User: The target is a putative pterin-4-alpha-carbinolamine dehydratase from Candidatus Pacearchaeota.

Target sequence: MLSLKEISDEMESLDNWSLESGTAISKVFEFSNFKEAIEFVNKVAEVAEAHSHHPDIVITFNRVRLALTTHDEHGLTKKDFEVAREIDRIK

Starting antibody Fv, numbered sequentially along each chain: VH: QVQLVQSGAEVKKPGASVKVSCKASGYTDTFVYYHWVRQAPGQGLEWMGRIHLLLGEIKYAPRLQDRVTMTRDTSTSTVYMELSSLRSEDTAVYYCARNNGGSVMAYWGQGTTVTVSS VL: DVVMTQSPLSLPVTLGQPASISCKSSQSLLNKYGYQLLHWFQQRPGQSPRRLIYKADNRSSGVPDRFSGSGSGTDFTLKISRVEAEDVGVYYCMQSRELPLTFGQGTRLEIK

Predicted complex (target, then binder):
């Protein structure tokens, strides 16, 4: 489990992610339409499977909210940031 | 959308201090760095330092560290920069800038003109 | 401190023509995650700076696609494929690899 200082340092490698309650990071992605949102989610699924580490995914029409945490640690680990960095590279 | 609103222009005498504020309007995260950057007339940009709004972690530019103090008020999403022992060469526009998540200096304030004259 | 050197410092351009601005750093801007921590800002006359490009080649939201960034290590370039009147201003590169954060001297783009 990362300290708040370590989380601050890791956040610098990300684009537009927010810290939730000190235990999760989240980001909302917006698309032109539902089909593009689903295409994005499928790409996220490939990243998650490759890392054996899966975000919460909530799709609301053309918006996708992703949230990452490490449940076993009850907080954030480096793996959460590794997956988030790969997700930022989709697009 | 985040908008940064800075305090108004200041005229100061050499040896005085100035304190500039920068308030984020709208809903914003507090787990983020703000930066102060200044620009002397006709000159380029000089980074002065950064402060984390929630954690209060601060790094100053070494050239200014003896004269600059940065503070914050998390409850109002406001950061402050105070520059002491003012000299004529401190005449500049002072900008605040906010990261977006980890993305550096994504939002900028309107700038605060500080004039130091005898 | 990392020294950032821009060229040219003055860049007169004919409307509709391409423009290219160079930025060189005194040391590599590559971080351990493979990002180039080099960013570009535009300052239009009388306005605050505005981020155009971050991490060498990522366009900020709302920035037209005629702006692009490239480069790695110590050598970086900002390109405008077709200059428009609204592009007049001063362009700065900045590195965030090391503290203190440092800017290039600026390149003044003008329509001739």
């Amino acid at each position: 489990m990362l300290s708040l200082k370590e989380i601050s340092d890791e956040m610098e490698s990300l684009d537009n992610w927010s810290l939730e309650s000190g235990t999760a990071i989240s980001k909302v992605f917006e698309f032109s339409n539902f089909k593009e949102a689903i295409e994005f989610v499928n790409k996220v699924a490939e990243v998650a499977e490759a890392h054996s580490h899966h975000p919460d995914i909530v799709i609301t029409f053309n918006r996708v909210r992703l949230a990452l945490t490490t449940h076993d640690e009850h907080g954030l680990t480096k793996k959460d940031f590794e997956v988030a960095r790969e997700i930022d590279r989709i697009k | 959308q985040v908008q940064l609103v800075q305090s108004g222009a200041e005229v100061k005498k050499p040896g005085a201090s100035v304190k500039v504020s920068c308030k984020a309007s709208g809903y914003t995260d507090t787990f983020v760095y703000y930066h102060w950057v200044r620009q002397a007339p006709g000159q380029g940009l000089e980074w002065m330092g950064r402060i984390h709004l929630l954690l209060g972690e601060i790094k100053y530019a070494p050239r200014l560290q003896d004269r600059v103090t940065m503070t914050r008020d998390t409850s109002t999403s406001t950061v402050y920069m105070e520059l002491s022992s003012l000299r004529s060469e401190d005449t500049a526009v002072y900008y605040c800038a906010r990261n977006n998540g980890g993305s550096v200096m994504a939002y900028w304030g309107q700038g605060t003109t500080v004039t130091v004259s005898s | 401190d990392v020294v950032m050197t821009q060229s040219p410092l003055s860049l007169p351009v004919t409307l509709g023509q391409p423009a290219s601005i160079s930025c060189k750093s005194s040391q590599s801007l590559l971080n351990k995650y493979g990002y180039q921590l080099l960013h570009w800002f535009q300052q239009r006359p009388g306005q605050s700076p505005r981020r155009l490009i971050y991490k060498a080649d990522n366009r900020s939201s709302g920035v037209p696609d005629r702006f692009s960034g490239s480069g790695s290590g110590t050598d970086f370039t900002l390109k405008i494929s077709r200059v428009e009147a609204e592009d007049v201003g001063v362009y700065y590169c900045m590195q965030s690899r090391e503290l203190p954060l440092t800017f290039g001297q600026g390149t003044r783009l003008e329509i001739k």

Advisor: All structures and binding outcomes here are computed predictions, and none comes from an assay.

User: What happens with heavy-chain D29V and N100G plus light-chain Y33K?

Advisor: This mutant is predicted to be severely damaging. Heavy-chain N100 originally hydrogen-bonds to target N16, light-chain Y33 rests against target S13 and R85, and heavy-chain D29 is peripheral. The mutant has no reliable placement, so the cause stays unresolved.

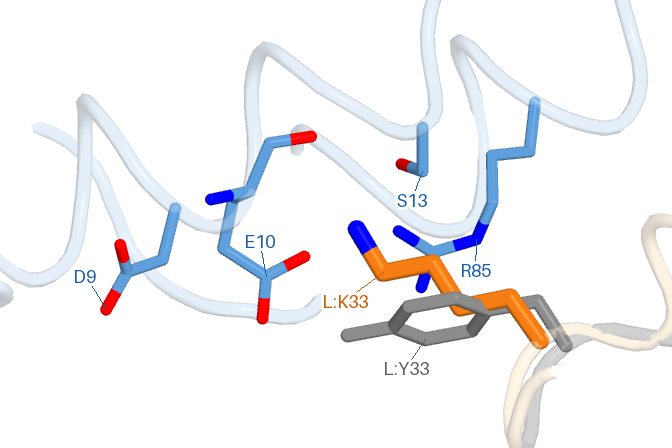
Light-chain Y33K overlaid on the earlier pose near target D9, E10, S13 and R85, with the old side chain gray, the new orange and the target blue. Each close-up shows one of several predicted models, with close polar atoms joined by dashes; the text goes by what most predictions agree on, which may be fewer bonds.

User: And heavy-chain G101D alone?

Advisor: It is predicted to destabilize the complex greatly. This CDR-H3 glycine skims target M11, N16 and W17, and no dependable pose emerges with aspartate. The loop probably needs glycine's small size or backbone freedom.

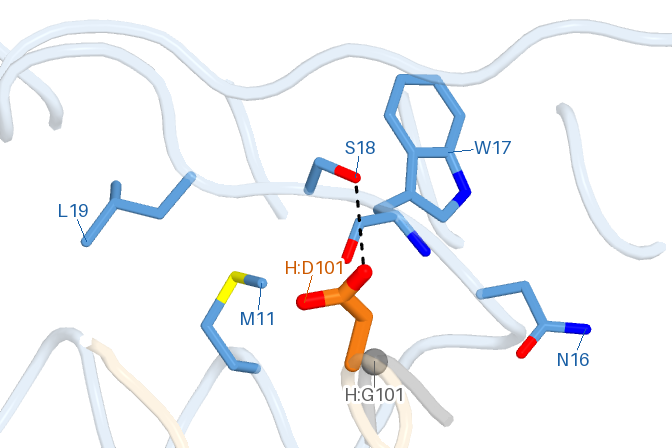
Heavy-chain G101D near target M11, N16 and W17.

User: What about light-chain Y35F?

Advisor: The mutation is predicted to be advantageous and enters the working design. Without its hydroxyl, the CDR-L1 ring leaves target S13 but still lies against R85 and R89. Light-chain K55 gains a salt bridge to target D15, which may explain the benefit.

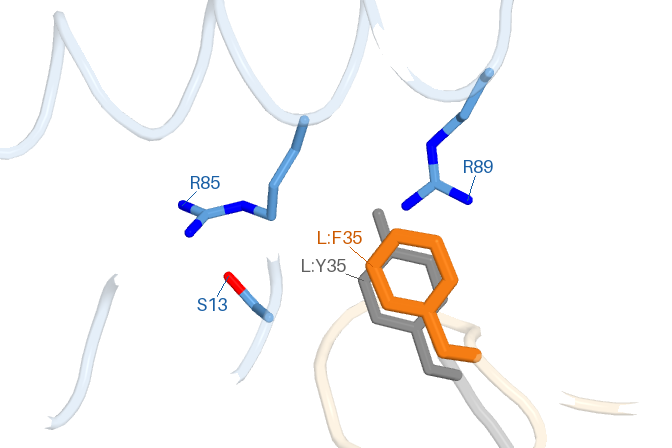
Light-chain Y35F beside target S13, R85 and R89.

User: How does heavy-chain N100Y fare with light-chain Y33F, F35I and Y54F?

Advisor: The combination is predicted to be damaging. Heavy-chain Y100 touches target N16 without asparagine's hydrogen bonds. Light-chain F33 loses the backbone hydrogen bond to target R89, I35 trades the target arginines for S13, and F54 stays against target D15. New hydrogen bonds elsewhere apparently fail to compensate.

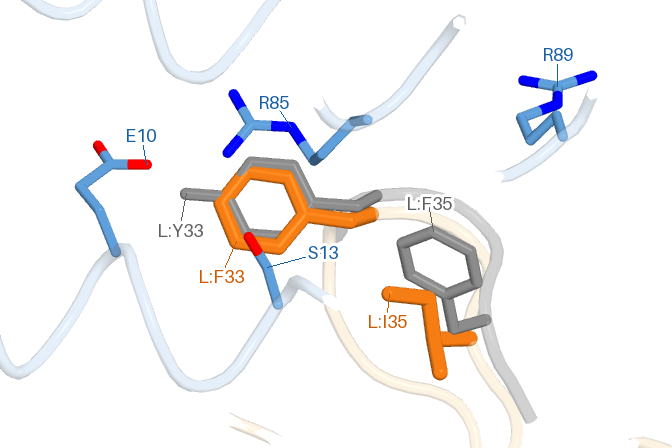
Light-chain Y33F and F35I near target S13, R85 and R89.

User: Heavy-chain E57Y and G101I with light-chain Y33L and Y54T?

Advisor: These are predicted to destabilize the complex severely, leaving no credible pose. They remove the heavy-chain E57 charge that pairs with target K5, along with light-chain rings contacting target S13, R85 and D15. Replacing heavy-chain G101 could also contribute.

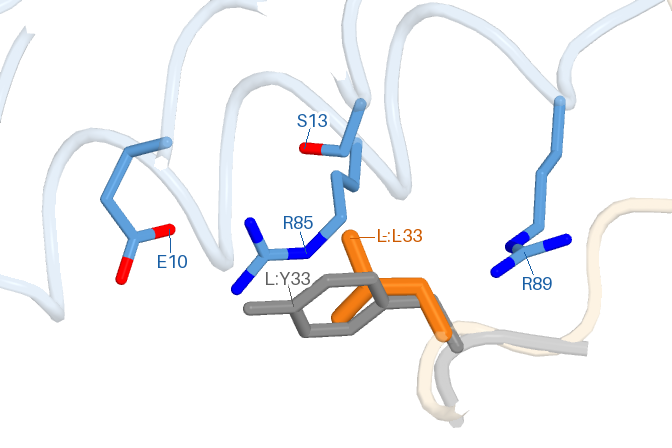
Light-chain Y33L overlaid on the earlier pose near target S13, R85 and R89.

User: What of heavy-chain D29S and F31I with light-chain F35W?

Advisor: This set is predicted to be highly damaging. Beforehand, heavy-chain F31 nestles among target L4, I7, S8, M11 and L19, while light-chain F35 meets target R85 and R89. Tryptophan may fit poorly there, but the mutant's placement is too uncertain to tell.

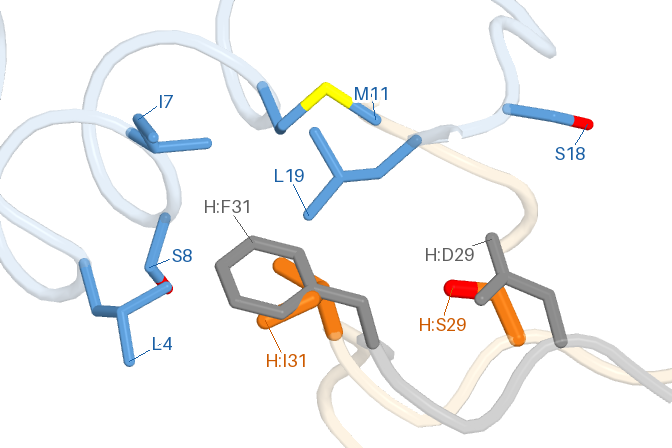
Heavy-chain F31I and D29S near target L4, I7, M11, S18 and L19.

User: Suppose heavy-chain F31I comes with light-chain N31D, L37V and S60D?

Advisor: That is predicted to stabilize the complex, and all four join the working design. Heavy-chain I31 keeps target I7, S8 and L19 but loses L4 and M11. Meanwhile, heavy-chain H52 gains a hydrogen bond to target S8, and heavy-chain Y33 and L55 reach target E12 and K5, respectively. The mutated light-chain residues make no lasting contact, and no single mutation can be credited.

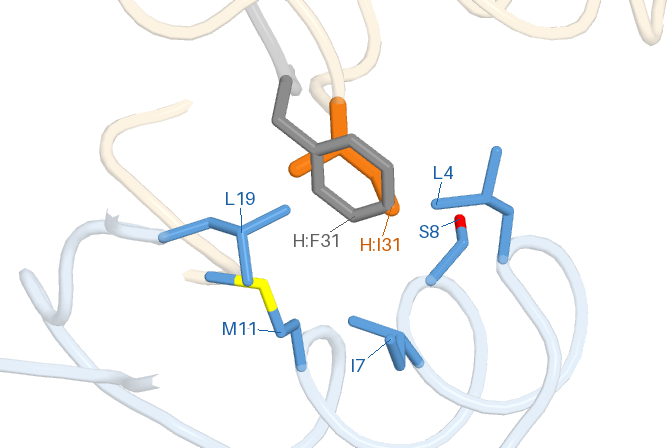
Heavy-chain F31I among target L4, I7, S8, M11 and L19.

User: And heavy-chain Y33R and S103N with light-chain Y33F and D57Y?

Advisor: Together they are predicted to be very damaging. Heavy-chain R33 forms salt bridges with target D9 and E12 but approaches the target's positive K5, and heavy-chain R50 loses its bridge to E12. Heavy-chain N103 loses the backbone bond to target L14, while the light-chain mutations give up links to target R89 and K91. These losses plausibly outweigh the new pairings.

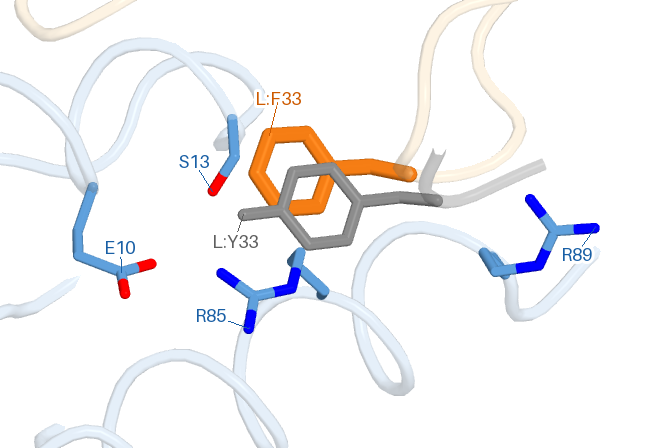
Light-chain Y33F near target E10, S13, R85 and R89.

User: What do heavy-chain I31F and V32N with light-chain V37L do?

Advisor: They are predicted to be advantageous, giving a new working design. The restored heavy-chain F31 regains target L4 and M11, although heavy-chain H52 and L55 lose their recent gains. Fuller coverage of this hydrophobic patch may help, but heavy-chain N32 and light-chain L37, which lack persistent contacts, could act indirectly.

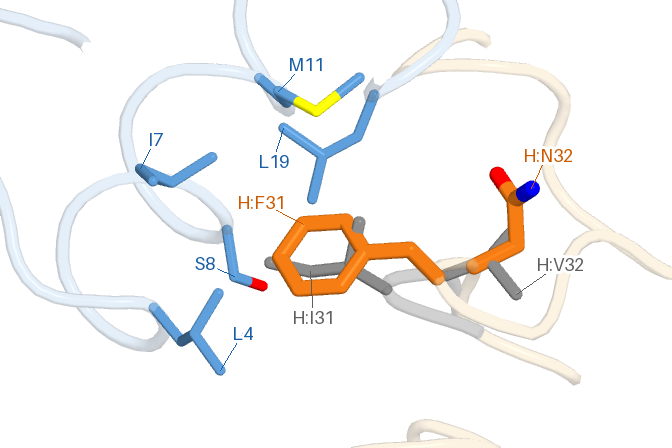
Heavy-chain I31F and V32N near target L4, I7, M11 and L19.

User: How about heavy-chain Y33R by itself?

Advisor: It is predicted to be tolerated, with no clear change, so the working design keeps tyrosine. Where tyrosine only grazes target S8 and E12, arginine hydrogen-bonds to S8 and forms salt bridges with D9 and E12. Heavy-chain E57 loses its packing against target K5. That, or the cost of stripping water from charges, may cancel the gain.

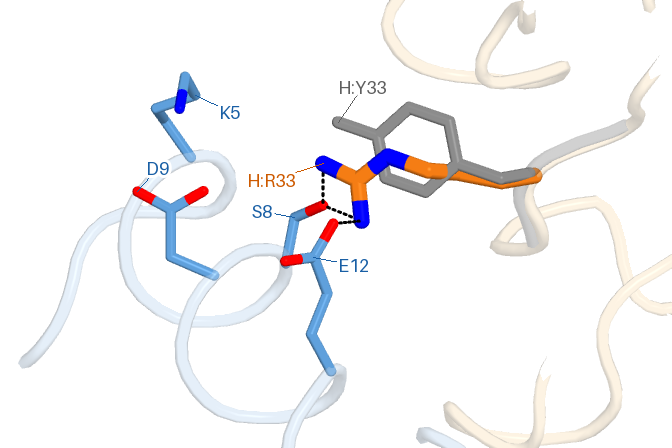
Heavy-chain Y33R beside target K5, S8, D9 and E12.

User: Heavy-chain F31Y and S103Y with light-chain Y33G and F35L?

Advisor: This mutant is predicted to destabilize the complex sharply. It removes the light-chain rings facing target R85, adds a hydroxyl at the hydrophobic patch, and enlarges the serine bonded to target L14 and D15. Any could hurt, and no trustworthy structure distinguishes them.

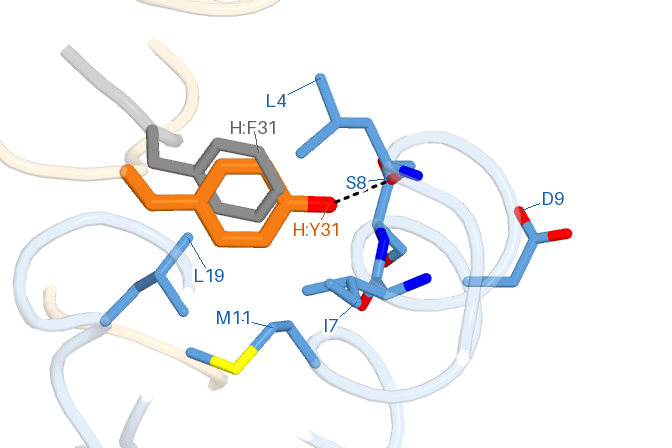
Heavy-chain F31Y near target L4, I7, S8, M11 and L19.

User: What follows from heavy-chain Y33S and G101S with light-chain F35Y?

Advisor: They are predicted to be strongly damaging. Heavy-chain G101 bonds backbone to backbone with target N16 and W17. Serine still bonds there, and heavy-chain G102 gains backbone bonds, but heavy-chain S103 loses its hydrogen bonds to target L14 and D15, suggesting an unfavorable loop rearrangement. Heavy-chain S33 has no stable contact, and light-chain Y35 only brushes the target.

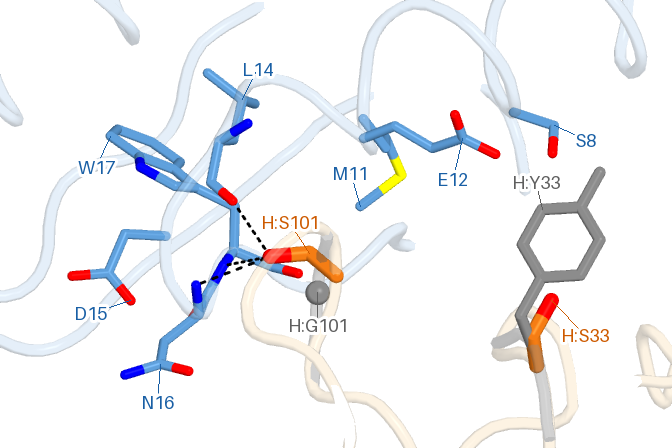
Heavy-chain G101S and Y33S near target E12, L14, D15, N16 and W17.

User: And light-chain Y33R alone?

Advisor: It is predicted to destabilize the complex greatly. Arginine retains tyrosine's contacts and adds a salt bridge to target E10, but sits near the target's positive R85. Heavy-chain G101 also loses its backbone bond to target N16. Repulsion may add to the cost of losing tyrosine's particular fit.

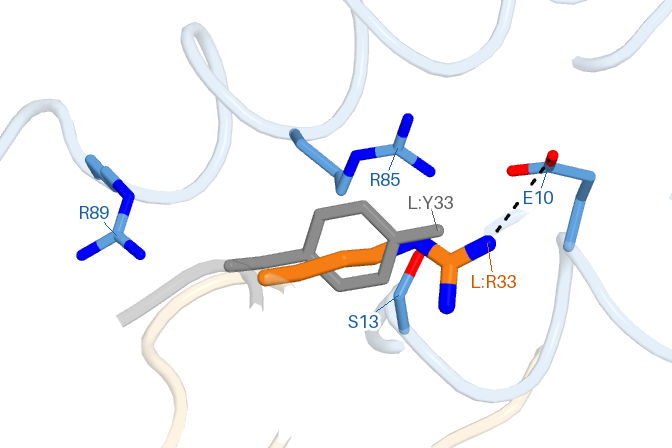
Light-chain Y33R beside target E10, S13, R85 and R89.

User: What about heavy-chain F31I with light-chain Q36I and D60A?

Advisor: This combination is predicted to be damaging. Heavy-chain I31 loses target L4, and light-chain K55 loses its salt bridge to target D15, despite gains elsewhere. Neither mutated light-chain position steadily touches the target. Since F31I also appears in an advantageous mutant, its effect may depend on its companions.

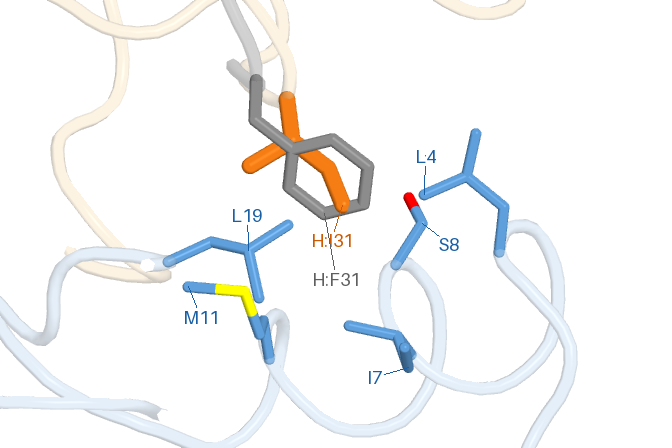
Heavy-chain F31I near target L4, I7, S8, M11 and L19.

User: How do light-chain Y33F, G34A and Y54W fare?

Advisor: They are predicted to be severely damaging. Their own contacts hardly change and explain little: F33 stays against target S13 and R85, A34 near target R89, and W54 against target D15. The harm may be indirect, as light-chain K55 releases target D15 and heavy-chain G101 loses its bond to target N16.

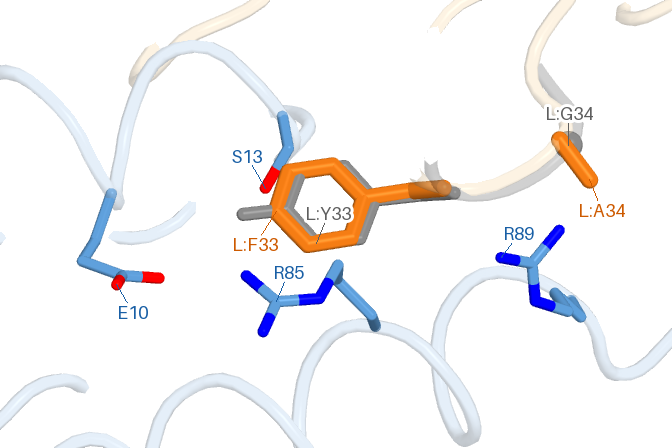
Light-chain Y33F and G34A near target S13, R85 and R89.

User: Heavy-chain D29Q, F31Y, G101T and S103H?

Advisor: These are predicted to destabilize the complex drastically, with no convincing pose. The small heavy-chain G101 and S103 normally bond to the target backbone at L14, N16 and W17. Larger residues may obstruct that approach, though the CDR-H1 mutations could contribute.

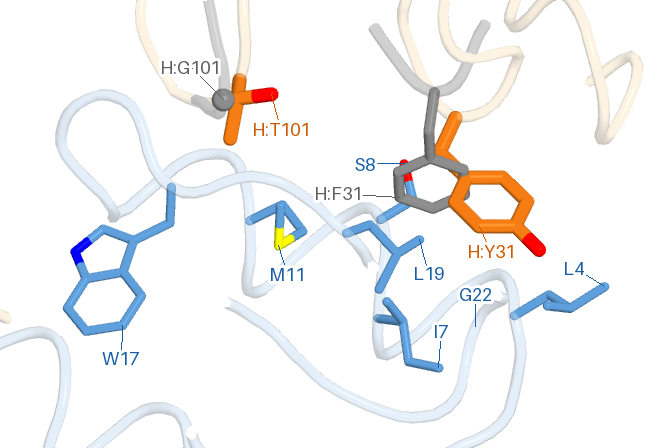
Heavy-chain F31Y and G101T near target L4, M11, W17 and L19.

User: And heavy-chain F31W and N100S with light-chain K55L?

Advisor: The mutant is predicted to be highly damaging. Leucine cannot reproduce lysine's salt bridge to target D15, serine shortens the side chain facing target N16, and tryptophan may crowd the hydrophobic patch. These remain inferences, because the antibody cannot be placed reliably.

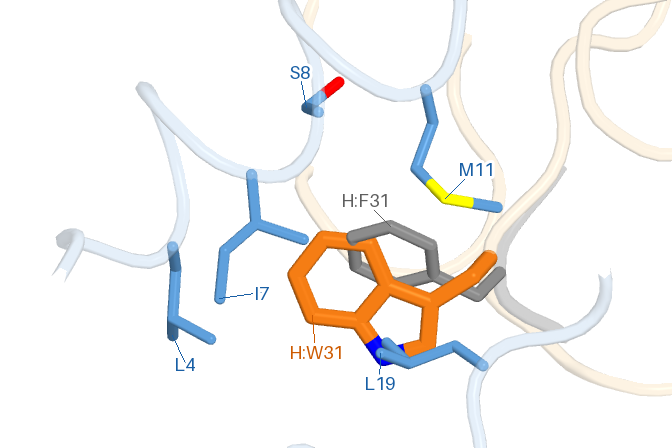
Heavy-chain F31W among target L4, I7, S8, M11 and L19.

User: Which design comes out best, and what does this target want?

Advisor: The best is the working design carrying heavy-chain V32N and light-chain N31D, Y35F and S60D. Its complex is predicted to be far more stable than the starting one, with a confidently modelled interface.

Final sequence: VH: QVQLVQSGAEVKKPGASVKVSCKASGYTDTFNYYHWVRQAPGQGLEWMGRIHLLLGEIKYAPRLQDRVTMTRDTSTSTVYMELSSLRSEDTAVYYCARNNGGSVMAYWGQGTTVTVSS VL: DVVMTQSPLSLPVTLGQPASISCKSSQSLLDKYGFQLLHWFQQRPGQSPRRLIYKADNRDSGVPDRFSGSGSGTDFTLKISRVEAEDVGVYYCMQSRELPLTFGQGTRLEIK

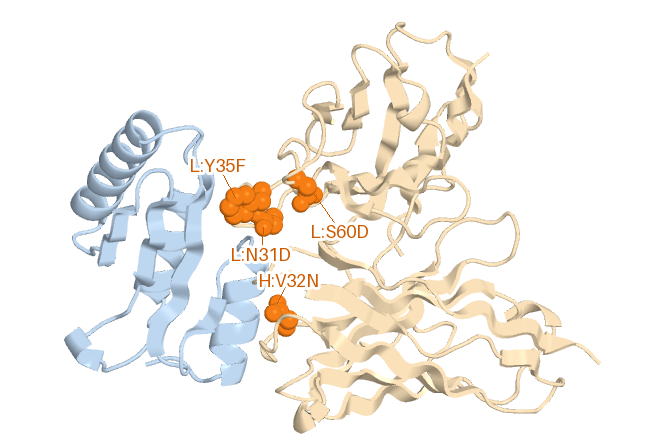
The final complex, with the target pale blue, the antibody pale orange and side chains differing from the start as orange spheres.

The predictions favor a hydrophobic residue at heavy-chain 31 against target L4, I7, M11 and L19, with phenylalanine covering more than isoleucine. In CDR-H3, they favor heavy-chain N100 and the small G101 and S103, which hydrogen-bond along target L14 to W17. Aromatic light-chain Y33, F35 and Y54 meet target S13, R85, R89 and D15. Positive heavy-chain R50 and light-chain K55 pair with target E12 and D15, respectively. At the edges, heavy-chain L55 and E57 touch target L4 and K5, and light-chain N58 bonds to target K91.

The predictions most directly disfavor heavy-chain G101D and light-chain Y33R. Every other replacement at those positions also fares poorly, though only in combination. Added salt bridges alone bring no predicted gain at either chain's position 33, so preserving ring packing and backbone bonds looks the safer course.